Nanobody recognition of an Hpt domain-containing protein

The target is the Hpt domain-containing protein from a Lachnospiraceae bacterium, and the binder is a nanobody; residues are numbered sequentially along each chain as shown.

Target sequence: MSDRLFRESDGIDEDTCLSMYDNSYDFYKLVLESFMNDMEKAVNGMKEHFAAEDAENYRIFVHGLKGVGGSAGATHLVEMATQSNALIKEGKWEEAAKFHEPIINELERLREIIPERIRSHTGQ

Starting nanobody, the first template: DVQLVESGGGLVQPGGSLRLSCAASESDSLFGESAWYRQGPGEQRELVAVILSEGRRAYADSVKGRFTISRDNAKNMVYLLMSNLRPEDTAVYYCNRDPGGPWGQGTQVTVSS

Here is the predicted structure of the unmutated complex.
Amino acid sequence: MSDRLFRESDGIDEDTCLSMYDNSYDFYKLVLESFMNDMEKAVNGMKEHFAAEDAENYRIFVHGLKGVGGSAGATHLVEMATQSNALIKEGKWEEAAKFHEPIINELERLREIIPERIRSHTGQ
Amino acid sequence: DVQLVESGGGLVQPGGSLRLSCAASESDSLFGESAWYRQGPGEQRELVAVILSEGRRAYADSVKGRFTISRDNAKNMVYLLMSNLRPEDTAVYYCNRDPGGPWGQGTQVTVSS
């Protein structure tokens, strides 16, 4: 019998995502693969604009992570991105900047585990 | 602030067609994916179609071959072309880039003779 895609310790809300995708693992894996590319773009964009203290362009990536993270079930990422995005919109860059390293760390964690889970998954 | 506004709904007979539109207020929100969802009476909200950031499209089985999602990045618009509509397609349709919300008011599609 096929097992779930993610383990409890991975911190991914798989059940909500599968419910949205008509319980299709093939569909969910396509979303996850797209998410991998989006995470790479976000890491690069966030690092560039963080170094330049360019809050407006930094927010583009953080705001996008709310959406793509939600579609992937990455709830901890979404929480942090939501807070950082809201702070930037309020003009509170220094407070928003405190989320930079935690967000980068979570992105790197997800980029390590997601490909392994997809490769080892035997269910449908 | 990014705001998504759905339009194009209406009353249509079975077999008919409608084109839904979704206007976003900021072009910088093009990073990521866009999706159409629907919620029928007494039902949970369900995904109908998604267009991924690199342009691949995917559809719920119930609408495959009948619905087409598209995106015009220059106009900051997302569309849902619905063909061969059935009574089961009756729902409020929502456009969204963040499934956790917030959600707009949606646009009502009613398929009835």

The structures and the binding effects described here are all computed by a structural model; they are likely, but no experiment has verified them.

Mutant 1. Two mutations fall in CDR2: serine in place of Arg56 and glycine in place of Ala58. In the template, Arg56 lies lightly against the target's Leu30, Glu33 and Ser34, while Ala58 packs on the target's Phe27. Following these mutations, the binder is predicted to bind the target far more weakly, and the template stands. The model finds no reliable placement for this mutant, so there are no new contacts from which to explain the loss.

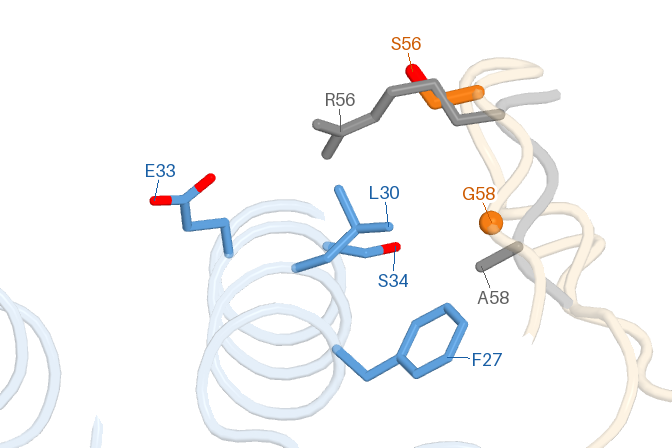
Serine in place of Arg56 and glycine in place of Ala58, with old side chains in gray, new ones in orange, and the target's Phe27, Leu30, Glu33 and Ser34 in blue. Only one of the repeated predictions is pictured each time, with dashes for its possible hydrogen bonds; some don't hold up in repeat predictions, and the text doesn't count them.

Mutant 2. The mutations are threonine in place of Ser29 and histidine in place of Phe31, both in CDR1, and serine in place of Arg56 in CDR2. Ser29 has no lasting contact; Phe31 is buried among the target's Asp38, Ala42, Phe61, Gly64 and Val68; Arg56 lies lightly against the target's Leu30, Glu33 and Ser34. Under these mutations, predicted binding to the target is far worse, and the template is kept. Again the model cannot place the binder with confidence. Histidine is more polar than phenylalanine, which may suit this largely nonpolar pocket poorly.

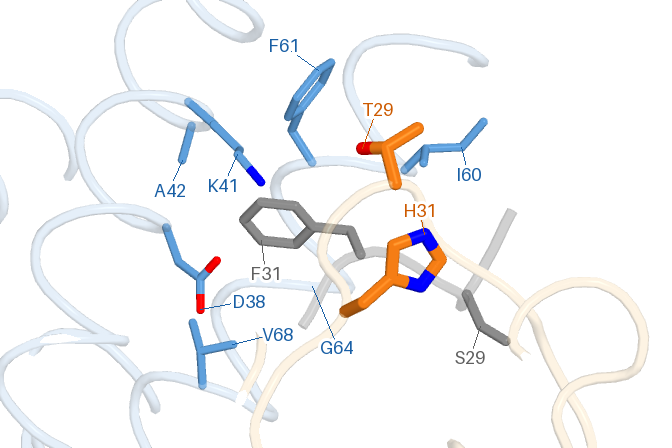
Histidine in place of Phe31 and threonine in place of Ser29, near the target's Asp38, Lys41, Ala42, Ile60, Phe61, Gly64 and Val68.

Mutant 3. Valine replaces Leu52 and tyrosine replaces Arg56 in CDR2, and threonine replaces Pro99 in CDR3. Leu52 packs on the target's Ser34, Arg56 makes only light contact with the target's Leu30, Glu33 and Ser34, and Pro99 packs on the target's Gly70. As a result of these mutations, much affinity toward the target is predicted to be lost, and the template is unchanged. With no dependable pose, the contacts cannot say which mutation is responsible.

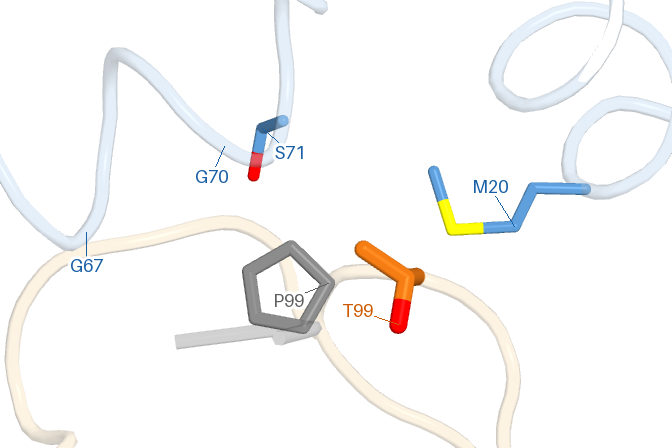
Threonine in place of Pro99, near the target's Met20, Gly67, Gly70 and Ser71.

Mutant 4. Threonine in place of Ser29 (CDR1), phenylalanine in place of Tyr59 (CDR2) and threonine in place of Pro99 (CDR3) are combined. Ser29 has no lasting contact, Tyr59 grazes the target's Phe27, and Pro99 packs on the target's Gly70. When the three are introduced into the template, predicted binding to the target is weakened, so they are not carried forward. Thr99 now packs on the target's Met20 and hydrogen-bonds to its Tyr21 and Ser71, but the binder's Asp98 loses its salt bridge with the target's Lys66 and its packing on Gly67. The new polar contacts may not repay that disturbance next door.

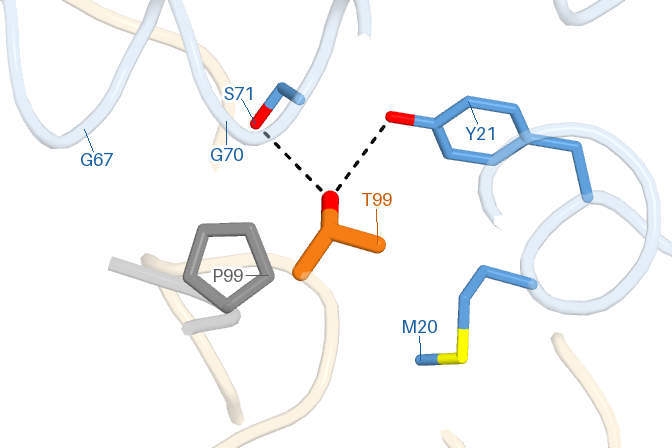
Threonine in place of Pro99, near the target's Met20, Tyr21, Gly67, Gly70 and Ser71.

Mutant 5. Two CDR1 mutations are made: alanine in place of Leu30 and asparagine in place of Glu33. The binder's Leu30 has no lasting contact, and its Glu33 hydrogen-bonds to the target's Ser71. This pair within the binding region is predicted to favor binding to the target strongly, and both mutations enter the template. Ala30 now pairs backbone to backbone with the target's Ile60 and packs on Ile60 and Phe61. Nearby, the binder's Asp28 and Ser29 gain hydrogen bonds to the target's His63, while Asn33 makes only light contact with Ser34, Val68 and Ser71. The small alanine probably lets this loop lie closer to the target, though the two mutations are not separated.

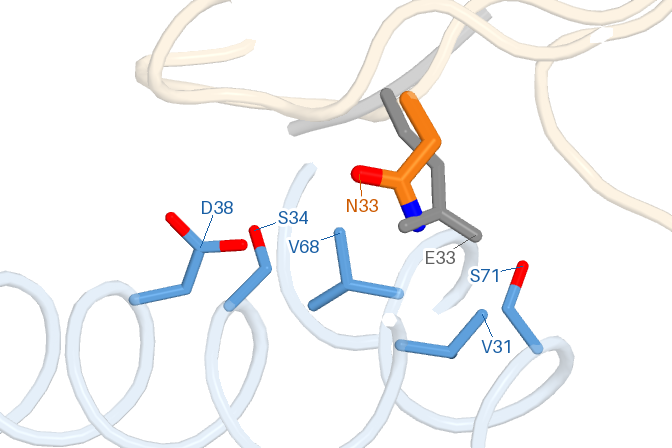
Asparagine in place of Glu33, near the target's Val31, Ser34, Asp38, Val68 and Ser71.

Mutant 6. Valine replaces Phe31 in CDR1, while glutamine replaces Leu52 and tryptophan replaces Ala58 in CDR2. Phe31 packs on the target's Asp38, Lys41, Ala42, Phe61, Gly64, Leu65 and Val68; Leu52 packs on its Leu30, Val31 and Ser34; Ala58 packs on its Phe27. Following these mutations, the binder is predicted to bind the target far more weakly, and the template remains. Val31 loses touch with the target's Ala42, Leu65 and Val68. Gln52 hydrogen-bonds to the backbone of the target's Leu30, and Trp58 still packs on Phe27. The binder's Asp28 also loses its salt bridge with the target's Arg59. Valine is probably too small to fill the space that phenylalanine occupies.

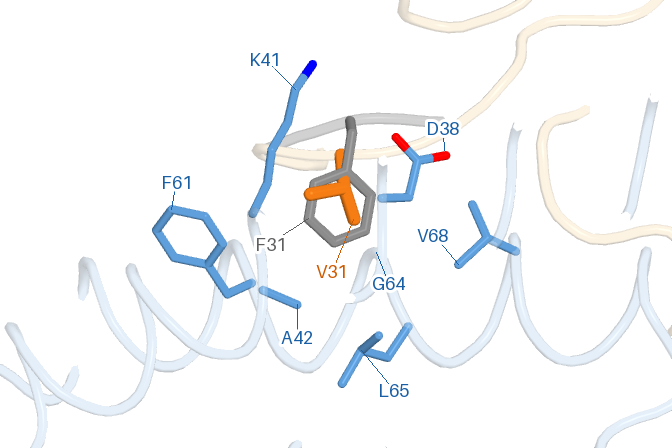
Valine in place of Phe31, near the target's Asp38, Lys41, Ala42, Phe61, Gly64, Leu65 and Val68.

Mutant 7. Leucine in place of Ala30 and lysine in place of Phe31 alter CDR1, and glutamine in place of Glu54 alters CDR2. Ala30 pairs with the target's Ile60 and packs on Ile60 and Phe61, Phe31 fills the pocket described above, and Glu54 grazes the target's Ser34 and Asn37. Under these mutations, predicted binding to the target is far worse, and the template is retained. The whole pose shifts: the binder's Leu30 takes over the pocket, Lys31 is left without a lasting contact, and Gln54 hydrogen-bonds to Ser34. A charged lysine is likely ill suited to a pocket lined largely by nonpolar residues.

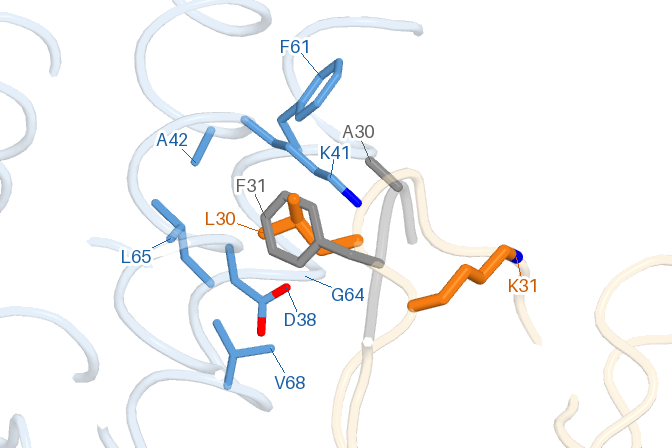
Leucine in place of Ala30 and lysine in place of Phe31, near the target's Asp38, Lys41, Ala42, Phe61, Gly64, Leu65 and Val68.

Mutant 8. Isoleucine replaces Val50 and aspartate replaces Glu54 in CDR2, and tyrosine replaces Gly101 in CDR3. Val50 packs on the target's Phe27, Glu54 lightly touches its Ser34 and Asn37, and Gly101 brushes its Lys66. As a result of these mutations, affinity toward the target is predicted to be gained, and all three join the template. Ile50 keeps its hold on Phe27, Asp54 packs on Ser34 and hydrogen-bonds to it through its backbone, and Tyr101 only grazes His63. The shorter acidic side chain at position 54 may let CDR2 sit closer to Ser34, but the gain belongs to the set.

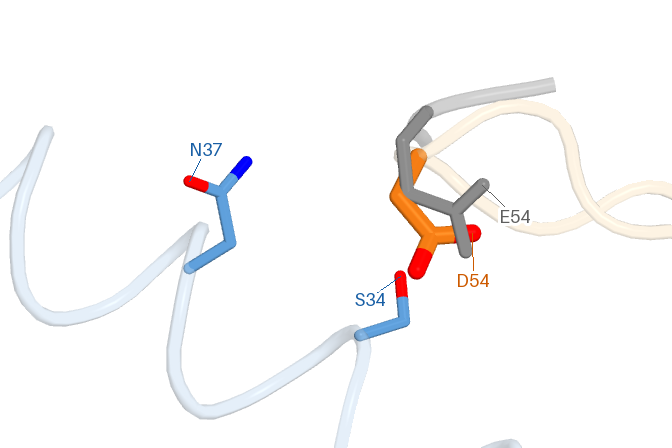
Aspartate in place of Glu54, near the target's Ser34 and Asn37.

Mutant 9. Arginine replaces both Ser29 in CDR1 and Leu52 in CDR2, and phenylalanine replaces Tyr101 in CDR3. Ser29 hydrogen-bonds to the target's His63, Leu52 packs on its Leu30, Val31 and Ser34, and Tyr101 lightly touches its His63. When these mutations are introduced into the template, predicted binding to the target is greatly weakened, and none is kept. No trustworthy pose emerges. Arginine's bulk and charge probably fit poorly beside Leu30 and Val31 of the target.

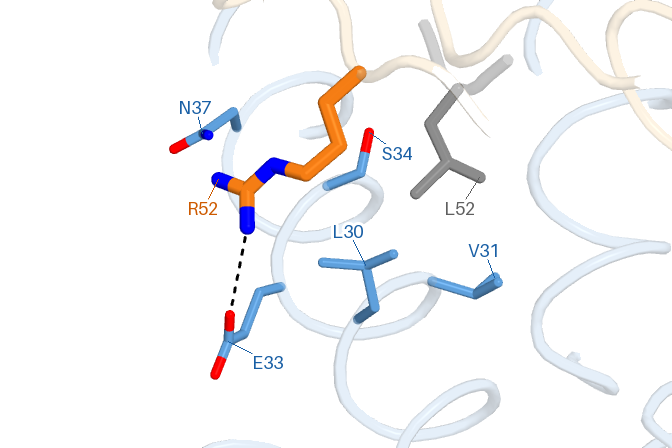
Arginine in place of Leu52, near the target's Leu30, Val31, Glu33, Ser34 and Asn37.

Mutant 10. The mutations are alanine in place of Gly32 (CDR1), isoleucine in place of Arg57 (CDR2) and glycine in place of Pro99 (CDR3). Gly32 grazes the target's Val68, Arg57 has no lasting contact, and Pro99 packs on the target's Met20, Gly70 and Ser71. Together they are predicted to have a roughly neutral influence on binding to the target, and the template stays as it was. Gly99 touches Met20 and Ser71 only lightly. The binder's Tyr37 gains a hydrogen bond to the backbone of Met20, while its Asp28 and Ser29 lose hydrogen bonds to the target's His63. These gains and losses may roughly cancel.

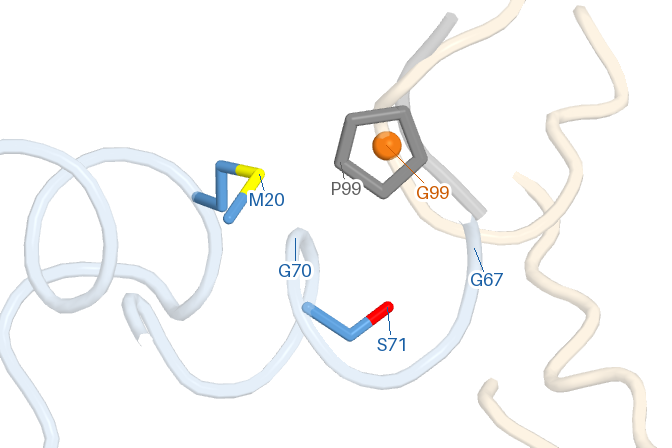
Glycine in place of Pro99, near the target's Met20, Gly67, Gly70 and Ser71.

Mutant 11. Serine in place of Arg56 and glycine in place of Ala58 return in CDR2, now with glutamate in place of Tyr101 in CDR3. Arg56 packs on the target's Leu30 and forms a salt bridge with its Glu33, Ala58 packs on its Phe27, and Tyr101 grazes its His63. Following these mutations, the binder is predicted to bind the target about as strongly as before, and the template does not change. Ser56 and Glu101 have no lasting contacts, and Gly58 lightly touches Phe27 and Leu30. The Arg56 salt bridge therefore seems dispensable in this template; the contacts do not explain why the same CDR2 pair fares so differently in mutant 1.

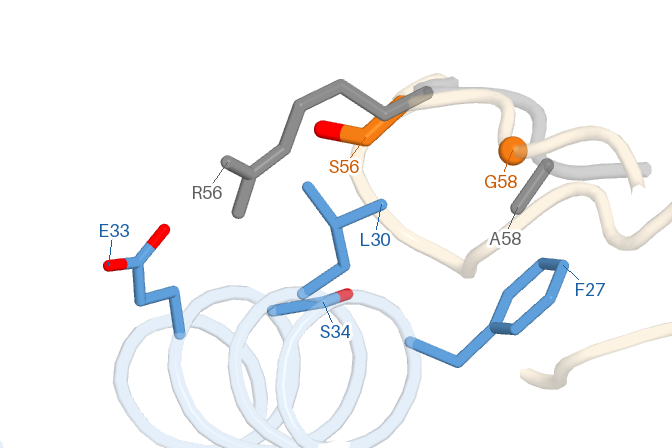
Serine in place of Arg56 and glycine in place of Ala58, near the target's Phe27, Leu30, Glu33 and Ser34.

Mutant 12. Serine replaces Asp28 in CDR1, and aspartate replaces Arg56 in CDR2. Asp28 hydrogen-bonds to the target's His63 through both backbone and side chain; Arg56 packs on the target's Leu30 and Glu33 and forms a salt bridge with Glu33. Under these mutations, predicted binding to the target is worse, and the template is kept. Ser28 retains only the backbone hydrogen bond, Ser29 loses its own bond to His63, and Asp56 has no lasting contact. An acid at position 56 may be repelled by the target's Glu33.

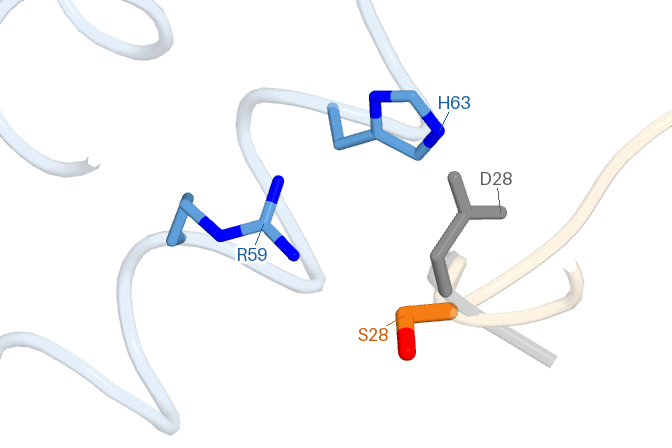
Serine in place of Asp28, near the target's Arg59 and His63.

Mutant 13. Alanine replaces Gly32 in CDR1 and Leu52 in CDR2, and glycine replaces Ala58 in CDR2. Gly32 grazes the target's Val68, Leu52 packs on its Leu30, Val31 and Ser34, and Ala58 packs on its Phe27. As a result of these mutations, affinity toward the target is predicted to be gained, and all three enter the template. Ala52 and Gly58 make only light contacts, but the binder's Tyr37 hydrogen-bonds to the backbone of the target's Met20, and its Leu47 packs on Tyr21. Less bulk in CDR2 may let the framework settle closer, although the contacts do not fully account for the gain.

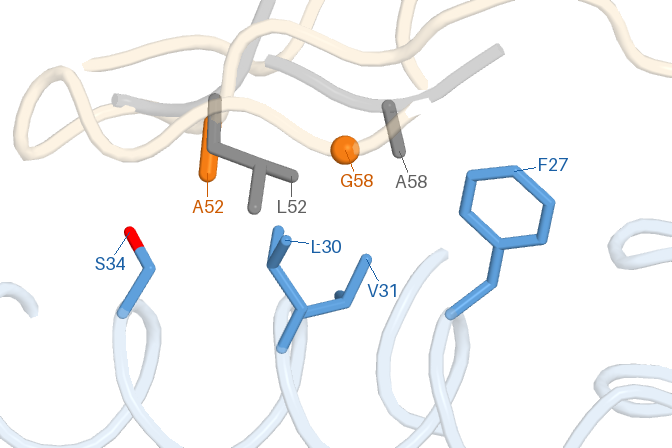
Alanine in place of Leu52 and glycine in place of Ala58, near the target's Phe27, Leu30, Val31 and Ser34.

Mutant 14. Leucine replaces Ser29 in CDR1, and lysine replaces Ser53 in CDR2. Ser29 packs on the target's His63 and hydrogen-bonds to the backbone of Gly64; Ser53 hydrogen-bonds to Asp38 and, through its backbone, to Ser34. When the pair is introduced into the template, predicted binding to the target is greatly weakened, and neither mutation is kept. Lys53 forms a salt bridge with Asp38, but Leu29 has no lasting contact, and the binder's Ala30 loses its backbone pairing with the target's Ile60. Leucine's side chain cannot replace serine's hydrogen bond, which may help loosen CDR1.

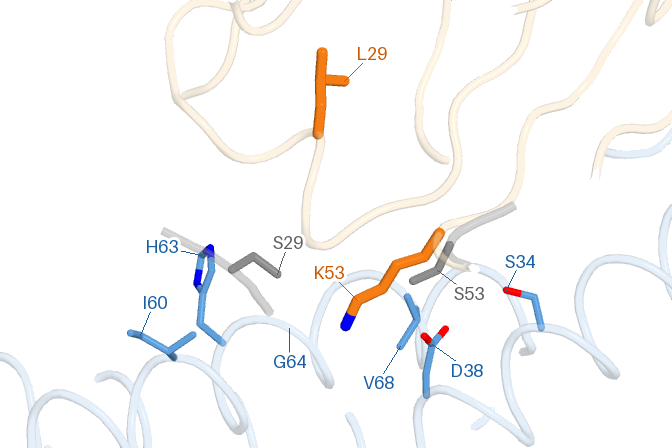
Lysine in place of Ser53 and leucine in place of Ser29, near the target's Ser34, Asp38, Ile60, His63, Gly64 and Val68.

Mutant 15. Isoleucine replaces Asn33 in CDR1, and alanine replaces Pro99 in CDR3. Asn33 lightly touches the target's Val31, Ser34, Val68 and Ser71, while Pro99 packs on its Met20, Gly70 and Ser71. This pair within the binding region is predicted to disfavor binding to the target, and the template remains. Ile33 packs on Val68, and Ala99 hydrogen-bonds to Ser71 through its backbone, but the binder's Asp98 loses its hydrogen bond to Ser71 and its packing on Val68. Nonpolar isoleucine may be a poor neighbor for the target's two serines.

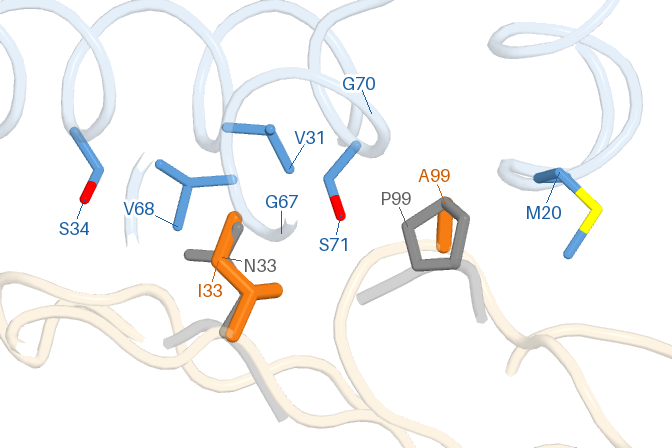
Alanine in place of Pro99 and isoleucine in place of Asn33, near the target's Met20, Val31, Ser34, Gly67, Val68, Gly70 and Ser71.

Mutant 16. Serine replaces Arg56 and isoleucine replaces Arg57 in CDR2, and glycine replaces Pro99 in CDR3. Arg56 packs on the target's Leu30 and Glu33, Arg57 grazes its Leu30, and Pro99 packs on its Met20, Gly70 and Ser71. Following these mutations, the binder is predicted to bind the target about as strongly as before, and the template is unchanged. Ser56 still packs on Leu30, Ile57 still grazes it, and Gly99 touches Met20 and Ser71 lightly. New hydrogen bonds from the binder's Asn33 and Asp98 to Ser71 may offset the lost packing.

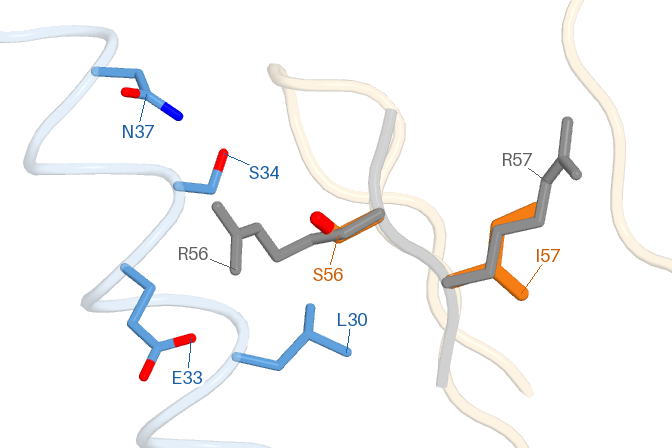
Serine in place of Arg56 and isoleucine in place of Arg57, near the target's Leu30, Glu33, Ser34 and Asn37.

Mutant 17. Tyrosine replaces Asn33 in CDR1, and alanine replaces Arg56 in CDR2. Asn33 lightly touches the target's Val31, Ser34, Val68 and Ser71, and Arg56 packs on its Leu30 and Glu33. Under these mutations, predicted binding to the target is far worse, and the template stands. Tyr33 packs on Ser71 and Ala56 on Leu30, but the binder's Asp28 loses its salt bridge with the target's Arg59, and its Ala30 loses the backbone pairing with Ile60. Tyrosine's bulk is a plausible cause, though the two mutations are not separated.

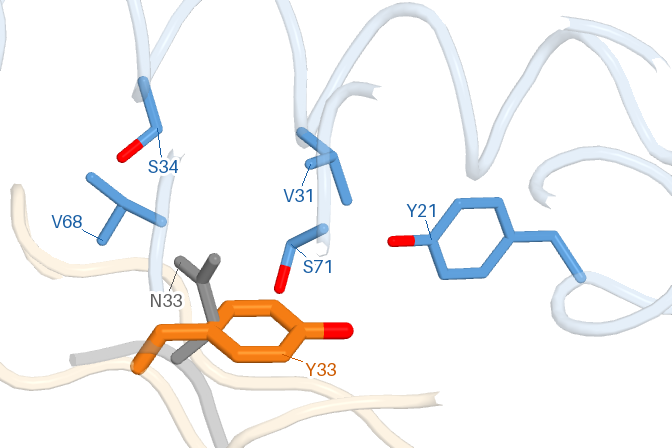
Tyrosine in place of Asn33, near the target's Tyr21, Val31, Ser34, Val68 and Ser71.

The best design overall is the template formed at mutant 13. It carries Ala30, Ala32, Asn33, Ile50, Ala52, Asp54, Gly58 and Tyr101, and is predicted to bind far more strongly than the starting nanobody.

Final nanobody: DVQLVESGGGLVQPGGSLRLSCAASESDSAFANSAWYRQGPGEQRELVAIIASDGRRGYADSVKGRFTISRDNAKNMVYLLMSNLRPEDTAVYYCNRDPGYPWGQGTQVTVSS

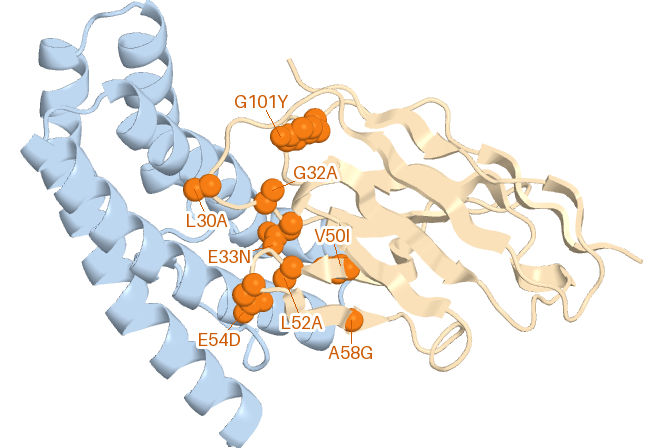
The whole final complex, with the target in pale blue, the binder in pale orange, and the side chains that differ from the start as orange spheres.

What this target wants from a binder, as far as the predictions show, begins with CDR1. They favor a large aromatic side chain at position 31, set among the target's Ala42, Phe61, Gly64 and Val68; histidine, valine and lysine all appear in much weaker mutants, though never alone. Beside it, they favor small Ala30 against Ile60 and Phe61, polar Ser29 near His63 and Gly64, and acidic Asp28 facing Arg59 and His63. Position 33 seems best kept polar, uncharged and modest in size, since isoleucine and tyrosine both accompany losses.

In CDR2, the predictions favor nonpolar Ile50 against the target's Tyr21 and Phe27, with Ser53 and short, acidic Asp54 hydrogen-bonding around Ser34, Asn37 and Asp38. Small residues at 52 and 58 belong to the best design, whereas arginine or glutamine at 52 and tryptophan at 58 occur only in much weaker mutants. Arg56 can give way to serine in the later templates, but an acid facing Glu33 is best avoided. In the framework, Leu47 adds nonpolar contact with Tyr21 and Phe27.

In CDR3, Asp98 offers a hydrogen bond to the target's Ser71. Pro99 packs nearby, yet glycine is tolerated there, while threonine and alanine appear only in weaker combinations. Because nearly every mutant combines several mutations, these preferences are best read as guides, not as separately proven rules.